Mutating a minibinder against catabolite repression HPr

The target, catabolite repression HPr from Eubacteriales: MISREMEIKIPSGLDPSTIALFIQIASQYDSSVYVEVKNKKVNAKSIMGMMTLGVPAGGKINVIAKGDDETKAIEHIGKYLNNDLAH

The starting binder, a 93-residue miniprotein: DKKEEKLKKLEKAFARLKRFAKKNKDKEDIIKLYMRLIPELANILGDSETFKKYKSYFRELYKEGMLSKLSKEVIIAMIKDVIIYFIEEAEED

Backbone model:
């Protein structure tokens, strides 16, 4: 299990489009993926959970991955939130 | 009662989604199914705060053209997630 704090460097923050792509990235991995913000912990593969998050640009979230591909999941999500993916 | 009727309608919507997914429909067909399901879910669920938020969220994705950027599998999973969420909510009440 890997837990890593990440800053949202995407200019729009966690808006609907950013969350949709987040879910798509998380869904590529077999690992369980969760996002934790303050007192909320939600399934990163769930639209019903992820849509409850309202984190602006510069905000921080904790991303938790558990499974055989957990490292790849965390690295991919990290690059995305760091605005390193041009998609 | 009204709870039982709601559950039946939600289960029917879920069965329709499963049939379309099993037929390996094109992504555009899945999006069309999704756009038809929103008003059906609105009739079943009313305008709960959770459902209002969901409708607003998916409208934004549609307006921004984001559904074309998502895989078919992710779109199907999102639709299933919503239906399952409300089935579980209805069973709990």
């Amino acid at each position: 299990m890997i837990s890593r704090e990440m800053e949202i460097k995407i200019p729009s923050g966690l808006d609907p489009s950013t969350i949709a792509l987040f879910i798509q990235i998380a869904s590529q991995y077999d690992s369980s993926v969760y996002v934790e913000v303050k007192n909320k912990k939600v399934n990163a593969k769930s639209i019903m959970g992820m849509m409850t998050l309202g984190v602006p640009a510069g905000g921080k979230i904790n991303v938790i991955a558990k499974g055989d591909d957990e490292t790849k999941a965390i690295e991919h999500i990290g690059k995305y939130l760091n605005n390193d993916l041009a998609h | 009662d009204k709870k039982e009727e709601k559950l039946k309608k939600l289960e029917k919507a879920f069965a329709r989604l499963k049939r379309f997914a099993k037929k390996n429909k094109d992504k555009e067909d899945i999006i069309k199914l999704y756009m038809r399901l929103i008003p059906e879910l609105a009739n079943i669920l009313g305008d709960s705060e959770t459902f209002k938020k969901y409708k607003s969220y998916f409208r934004e994705l549609y307006k921004e053209g984001m559904l074309s950027k998502l895989s078919k599998e992710v779109i199907i999973a999102m639709i299933k997630d919503v239906i399952i969420y409300f089935i579980e909510e209805a069973e709990e009440d």

The site is a largely helical, nonpolar face of the target. One stretch includes Pro16, Ser17, Ile19, Ala20, Leu21, Ile23 and Gln24, and another includes Ser46, Ile47, Met48 and Met51. The binder covers them with helices 3 and 4 and the loop between. All structures here are computer models, and every binding outcome is a prediction drawn from them, not a measurement. Mutations are always in the binder, and the partners a binder residue contacts are always the target's. Each candidate is compared with the working design, the best so far.

1. Problem: In helix 3, Lys53 touches Met51 and hydrogen-bonds to its backbone, while Leu61 rests on Pro16 and Ala20. Loop residue Leu70 meets Ala20 and Gln24. Are p.Lys53Val, p.Leu61Tyr and p.Leu70Val together likely to make the binder stickier? Solution: No, likely less sticky, so the starting binder stays. Tyr61 additionally reaches Ile47, Tyr54 gains Met48, and Val70 keeps both partners. However, Val53 touches Met51 without the hydrogen bond, and the binder's Lys69 loses its backbone bond to Gln24. The added packing may not repay those polar losses.

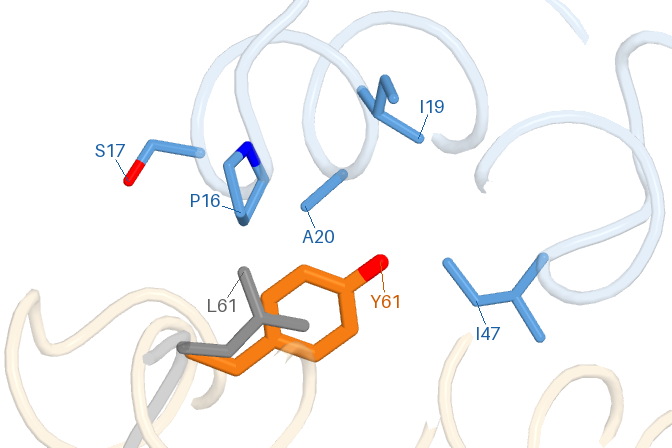
Mutation p.Leu61Tyr near Pro16, Ala20 and Ile47, with the old side chain gray, the new one orange and target residues blue. Here and below, any dashes link polar atoms that lie close in one sampled model; the description keeps to bonds found in a majority of the models.

2. Problem: Imagine a version carrying p.Lys53Gln, p.Leu61Phe, p.Glu64Arg and p.Leu70Gly. Three positions are those just described, and Glu64, in helix 3, grazes Ser17. How would its predicted affinity compare? Solution: Far lower, and the candidate is dropped. It has no reliable bound arrangement, so new contacts cannot be read. Glycine removes the side chain covering Ala20 and loosens the loop, one plausible cause among four.

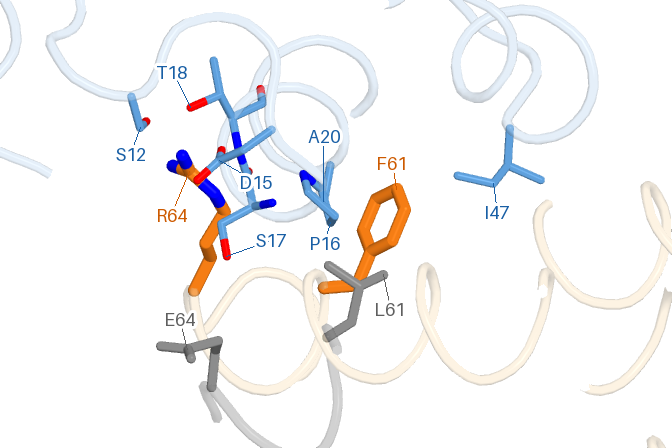
Mutations p.Leu61Phe and p.Glu64Arg, overlaid on the working design's pose, near Pro16, Ser17 and Ala20.

3. Problem: Loop residue Met66 lies against Ser17 and Leu21. Suppose p.Met66Ile were present. Would the binder be predicted to bind more poorly? Solution: No, better, and this becomes the working design. Ile66 touches only Ser17 in this model, so contacts do not explain the gain. A branched, less flexible side chain may steady the loop.

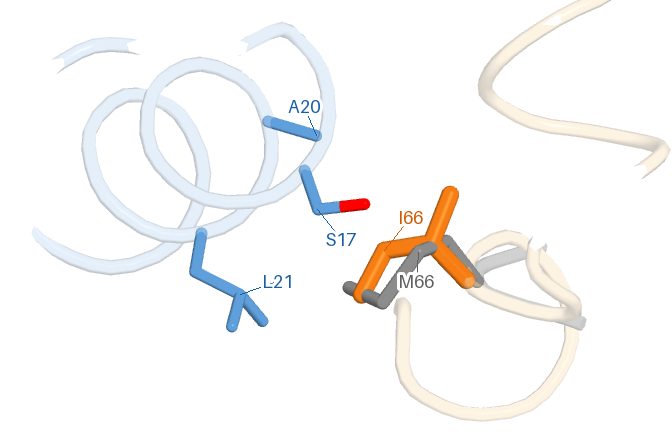
Mutation p.Met66Ile beside Ser17, Ala20 and Leu21.

4. Problem: Lys53 touches Met51, Ile66 touches Ser17, and the backbone of loop residue Ser71 bonds to Gln24. In helix 4, Asp81 nestles against Ser46, Ile47 and Met48, hydrogen-bonding to Ser46 and the backbone of the other two. Is a candidate with p.Lys53Tyr, p.Ile66Ser, p.Ser71Val and p.Asp81Asn predicted to bind better, worse or the same? Solution: Far worse, and it is set aside. Its placement on the target is uncertain. Aspartate's charge suits the exposed backbone NH groups where a helix begins, as at Ile47, so neutral asparagine is a suspect, though not tested alone.

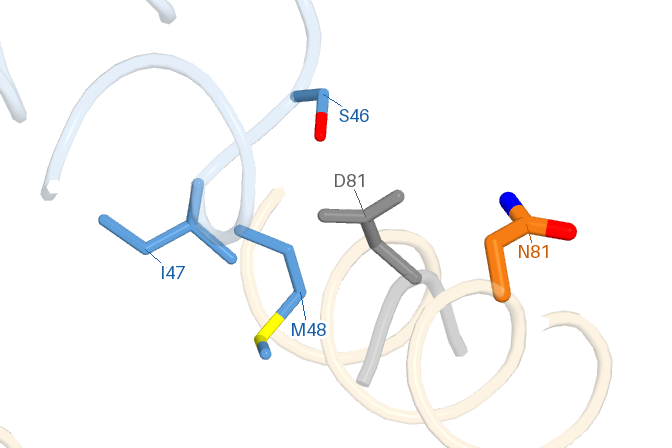
Mutation p.Asp81Asn, overlaid on the working design's pose, near Ser46, Ile47 and Met48.

5. Problem: Tyr57, in helix 3, spans Pro16, Ile19, Ile47 and Met51. Ser71 bonds to Gln24 through its backbone, and Val82 and Tyr85, in helix 4, flank Met48. Is predicted binding diminished by p.Tyr57Val, p.Ser71Tyr, p.Val82Phe and p.Tyr85Phe? Solution: Yes, diminished, and none is kept. Tyr71 retains the bond and leans on Gln24, and Phe85 holds Met48, but Phe82 only skims it. Val57 misses Ile19 and Ile47. The binder's Met78 also loses Ala20 and Ile23, and Asp81 no longer presses against Ile47, suggesting a looser fit at the center.

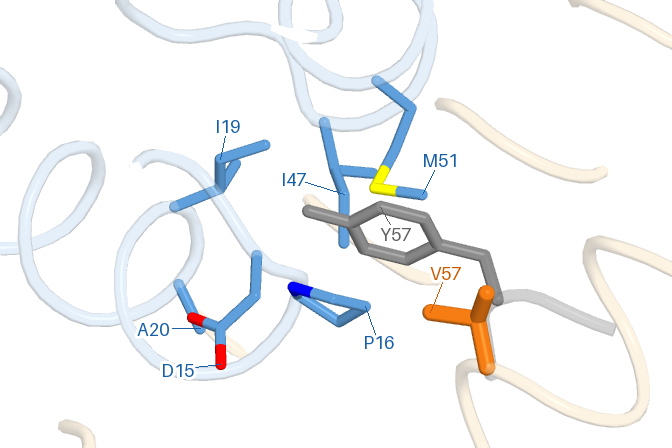
Mutation p.Tyr57Val among Pro16, Ile19, Ile47 and Met51.

6. Problem: In helix 3, Tyr54 covers Ile47, Met48 and Met51, Glu60 touches Pro16, and Leu61 meets Pro16 and Ala20. Val82 touches Met48. Are p.Tyr54Trp, p.Glu60Met, p.Leu61Ile and p.Val82Ile likely to make the binder stickier? Solution: No, likely less sticky, so the working design stands. Trp54 keeps its partners, Met60 adds Ser17 and Ile82 adds Ile47, but Ile61 makes no lasting contact. Elsewhere, Lys53 leaves Met51, Tyr57 leaves Ile19, and Lys69 trades its Gln24 bond for contact with Leu21. Extra bulk and altered branching may shift the helices out of register with the target.

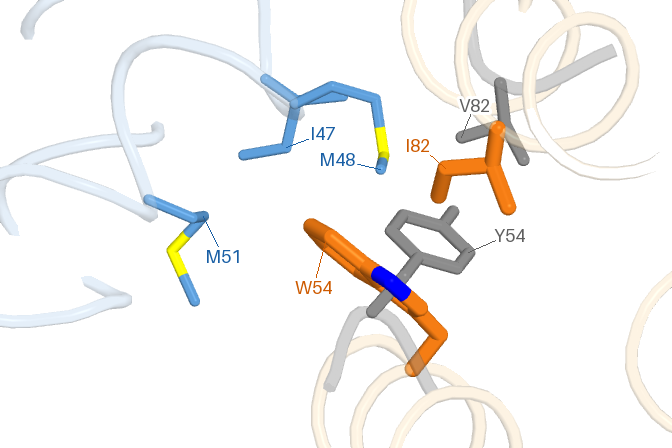
Mutations p.Tyr54Trp and p.Val82Ile near Ile47, Met48 and Met51.

7. Problem: The binder's Leu17, in helix 1, has no steady target partner, while Glu60 touches Pro16. Imagine a version differing only by p.Leu17Val and p.Glu60Ser. How would its predicted affinity compare? Solution: Higher, and both mutations carry forward. Val17 stays off the interface and Ser60 still touches Pro16, so contacts offer no explanation. Removing a charge beside nonpolar proline might help, but the two effects cannot be separated.

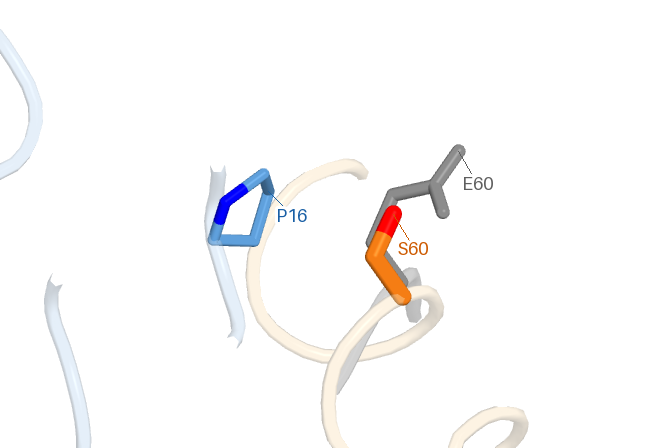
Mutation p.Glu60Ser beside Pro16.

8. Problem: Lys53 now only brushes Met51, and Tyr85 rests against Met48. Suppose p.Lys53Trp and p.Tyr85Asp were present. Would predicted binding be poorer? Solution: Yes, far poorer, and neither is retained. The model finds no convincing complex. Aspartate would replace an aromatic cover for Met48 with a charge, and tryptophan might crowd Met51. Either could be responsible.

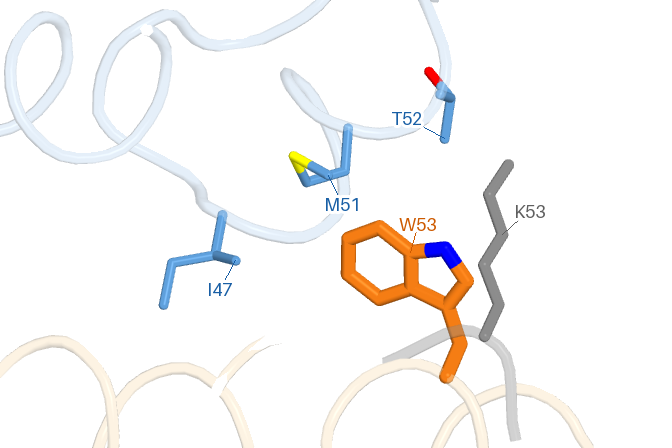
Mutation p.Lys53Trp near Ile47, Met51 and Thr52.

9. Problem: Lys63, in helix 3, makes no persistent target contact. Is the p.Lys63Asp candidate predicted to bind better, worse or the same? Solution: About the same, so lysine stays. Asp63 also has no partner, which probably explains why reversing the charge matters so little.

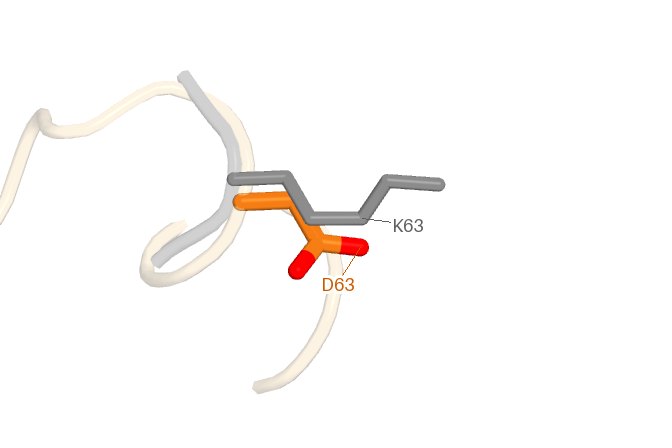
Mutation p.Lys63Asp, with no target residue close enough to draw.

10. Problem: The binder's Lys27, in helix 2, lies off the interface. Is predicted binding diminished in the p.Lys27His candidate? Solution: No, it is essentially unchanged, and the mutation is not adopted. His27 likewise stays clear of the target, which presumably cannot sense the swap.

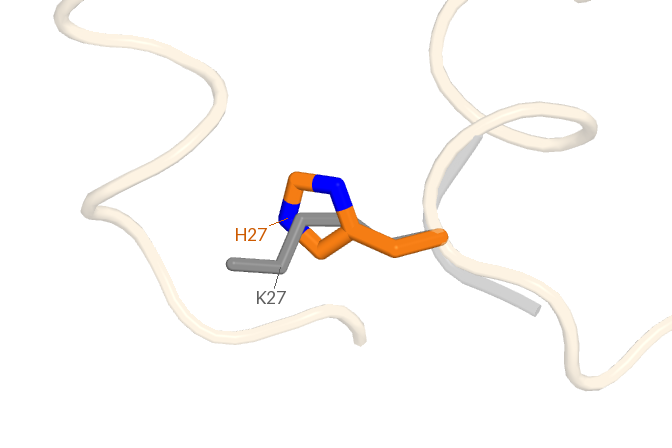
Mutation p.Lys27His, with no target residue within drawing range.

11. Problem: Loop residue Lys69 bonds to Gln24 through its backbone. Is p.Lys69Arg likely to make the binder stickier? Solution: No, likely about unchanged, and the working design stands. Arg69 keeps the bond, which needs no particular side chain, and reaches Leu21. That extra contact appears to be worth little.

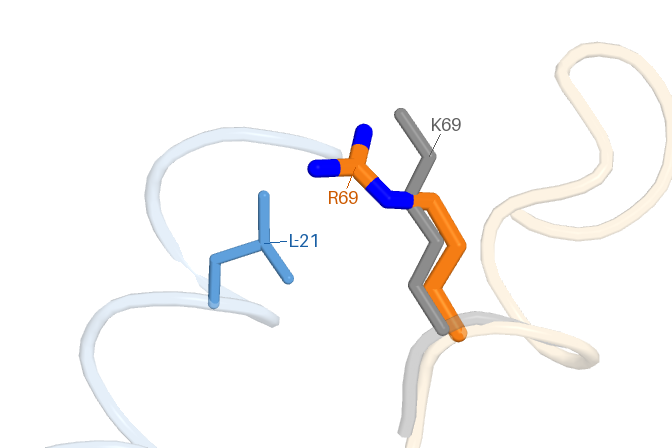
Mutation p.Lys69Arg beside Leu21.

12. Problem: Tyr54 covers Ile47, Met48 and Met51. In the loop, Ile66 touches Ser17, Lys69 bonds to Gln24, and Leu70 meets Ala20 and Gln24. Imagine a version with p.Tyr54Leu, p.Ile66Arg, p.Lys69Ser and p.Leu70Ala. How would its predicted affinity compare? Solution: Far lower, and it is discarded. No dependable binding position emerges. Shrinking residues 54 and 70 while charging residue 66 plausibly weakens the nonpolar cover at both ends of the site.

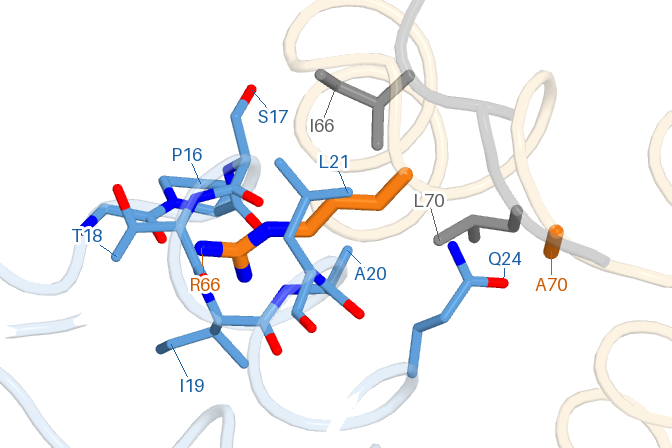
Mutations p.Ile66Arg and p.Leu70Ala, overlaid on the working design's pose, near Ser17, Ala20, Leu21 and Gln24.

13. Problem: Met78, in helix 4, lies across Ala20, Ile23 and Ile47. Val82 touches Met48, and Lys69 bonds to Gln24. Suppose p.Lys69Arg, p.Met78Phe and p.Val82Ala were present. Would predicted binding be poorer? Solution: No, better, and all three join the working design. Phe78 and Ala82 keep their predecessors' partners, while Arg69 keeps its bond and adds Leu21. Since p.Lys69Arg alone makes little difference, the gain probably involves helix 4. A rigid ring may fill the nonpolar patch better, with alanine making room one turn away, but neither mutation is isolated.

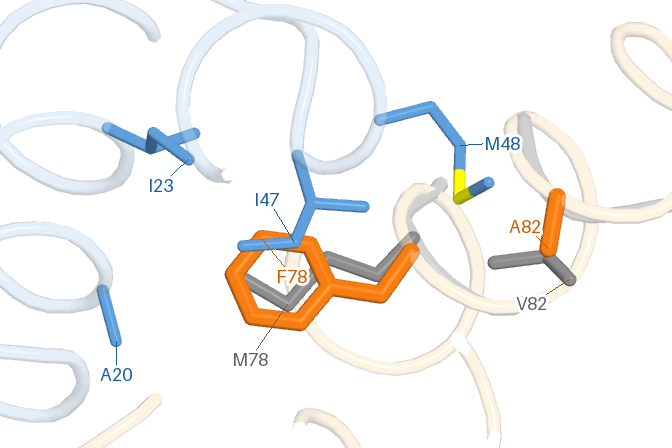
Mutations p.Met78Phe and p.Val82Ala near Ala20, Ile23, Ile47 and Met48.

14. Problem: Leu33 and Pro39, in helix 2, and Ile79 and Lys80, in helix 4, all lack steady target contacts. Is a candidate with p.Leu33Tyr, p.Pro39Asn, p.Ile79Met and p.Lys80Ile predicted to bind better, worse or the same? Solution: Better, and all four carry forward. None of the new residues engages the target, but Lys53 regains its hydrogen bond to the Met51 backbone, while Arg69 leaves Leu21. The effect seems indirect, perhaps through the binder's own packing, as replacing a proline can relax a helix.

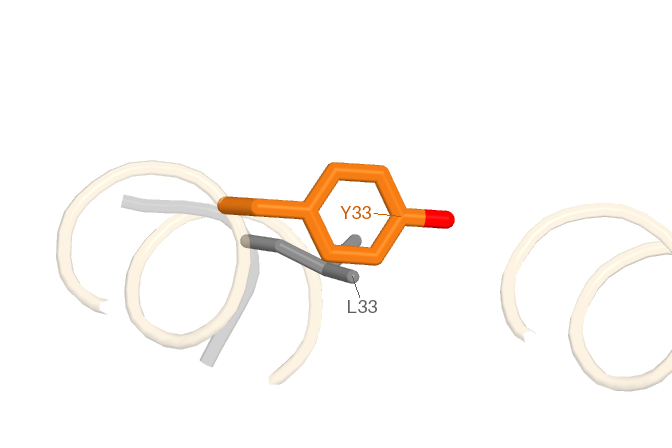
Mutation p.Leu33Tyr, with no target residue near enough to show.

15. Problem: Thr50, in helix 3, grazes Met48 and Met51, and Asp81 hydrogen-bonds to Ser46 and the backbone of Ile47 and Met48. Is predicted binding diminished by p.Thr50Met and p.Asp81Tyr? Solution: Yes, diminished, so both are left out. Met50 settles against Met51, but Tyr81 merely touches Lys45 and Ser46, with none of aspartate's hydrogen bonds. Lys53 also loses its bond, and Ile66 loses a contact it has by now made with Leu21. The missing Asp81 network is the likeliest cause.

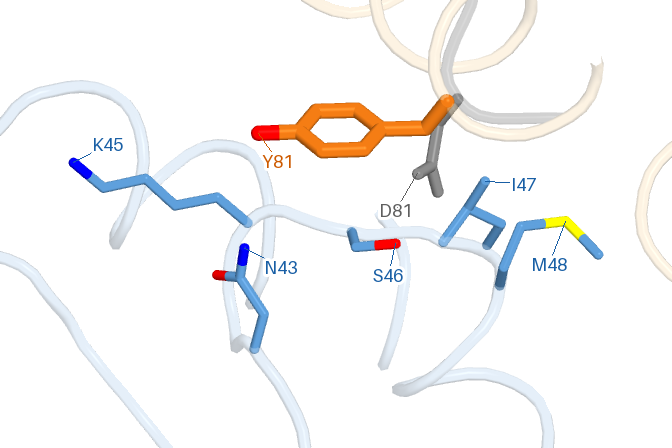
Mutation p.Asp81Tyr near Lys45, Ser46, Ile47 and Met48.

16. Problem: Tyr57 spans Pro16, Ile19, Ile47 and Met51, and here also hydrogen-bonds to the Met51 backbone. Is p.Tyr57Val alone likely to make the binder stickier? Solution: No, likely less sticky, and tyrosine stays. Val57 reaches only Pro16 and Met51 and forms no bond. Tyr54 loses Ile47 and Ser60 loses Pro16. New contacts from Phe58 to Ile47 and Arg69 to Leu21, and a bond from Glu64 to Ser17, do not compensate. Valine appears too short to bridge the site, which fits candidate 5 as well.

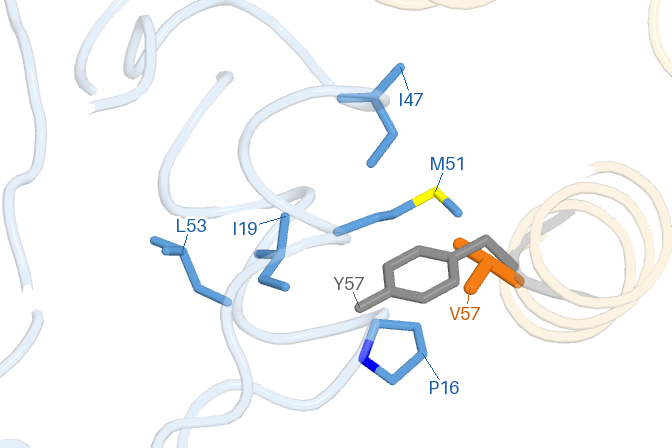
Mutation p.Tyr57Val among Pro16, Ile19, Ile47, Met51 and Leu53 of the target.

17. Problem: Tyr57 bridges the site as above, Glu64 skims Ser17, Ile66 touches Ser17 and Leu21, and Arg69 bonds to Gln24. Imagine a version with p.Tyr57Pro, p.Glu64Asp, p.Ile66Arg and p.Arg69Ser. How would its predicted affinity compare? Solution: Far lower, and the working design is retained. The model cannot dock it with confidence. Proline removes the ring and may kink helix 3, although p.Ile66Arg and serine at 69, shared with candidate 12, could also contribute.

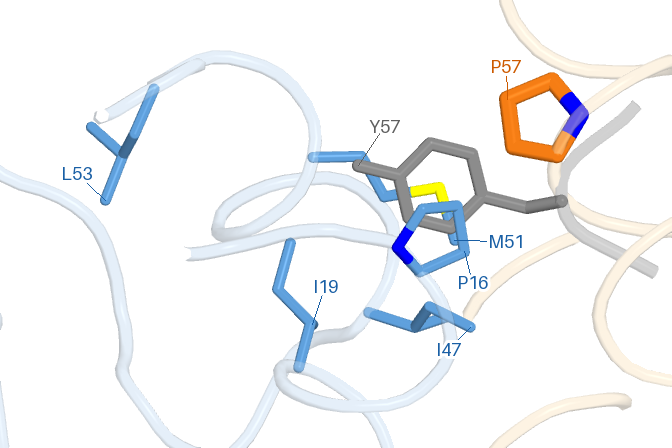
Mutation p.Tyr57Pro, overlaid on the working design's pose, near Pro16, Ile19, Ile47 and Met51.

The best design overall is candidate 14, which accumulates the mutations of candidates 3, 7 and 13 along with its own. It is predicted to bind far better than the starting binder, with a confidently modeled interface.

Its sequence: DKKEEKLKKLEKAFARVKRFAKKNKDKEDIIKYYMRLINELANILGDSETFKKYKSYFRSLYKEGILSRLSKEVIIAFMIDAIIYFIEEAEED

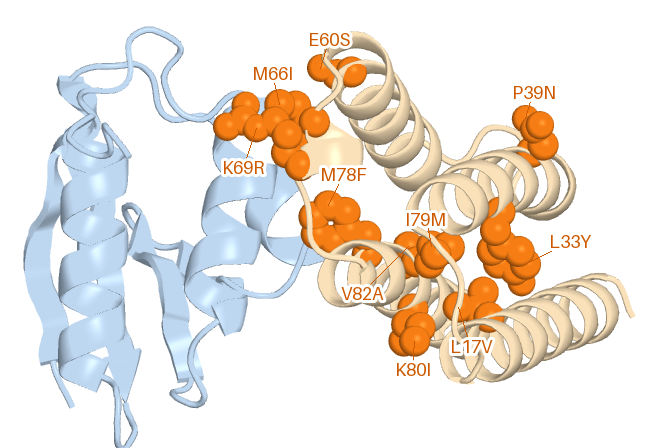
The final complex, with the target pale blue, the binder pale orange and side chains that differ from the start as orange spheres.

For this target, the predictions favor a close-fitting nonpolar surface secured by a few hydrogen bonds. Tyrosine at binder position 57 has the most direct support, bridging Pro16, Ile19, Ile47 and Met51. Aspartate at 81 appears to anchor Ser46 and the neighboring backbone. The best model surrounds Met48 with the binder's Tyr54, Tyr85, Phe86 and small Ala82, and covers Ala20 with Leu61, Leu70 and Phe78. At the edges, it places Lys53 at Met51 and Ser60 beside Pro16. Isoleucine is favored over methionine at 66, and the loop backbone at 69 and 71 holds Gln24, helped by packing from Val74.

The predictions argue against shortening Tyr57. Less directly, because the mutations come in groups, they disfavor replacing Asp81, Lys53 or Leu61, shrinking Leu70, enlarging residue 82, or putting charges at 66 or 85. Extra contacts do not by themselves improve predicted binding, and the single swaps at 27 and 63 change little, though mutations away from the interface can help in combination.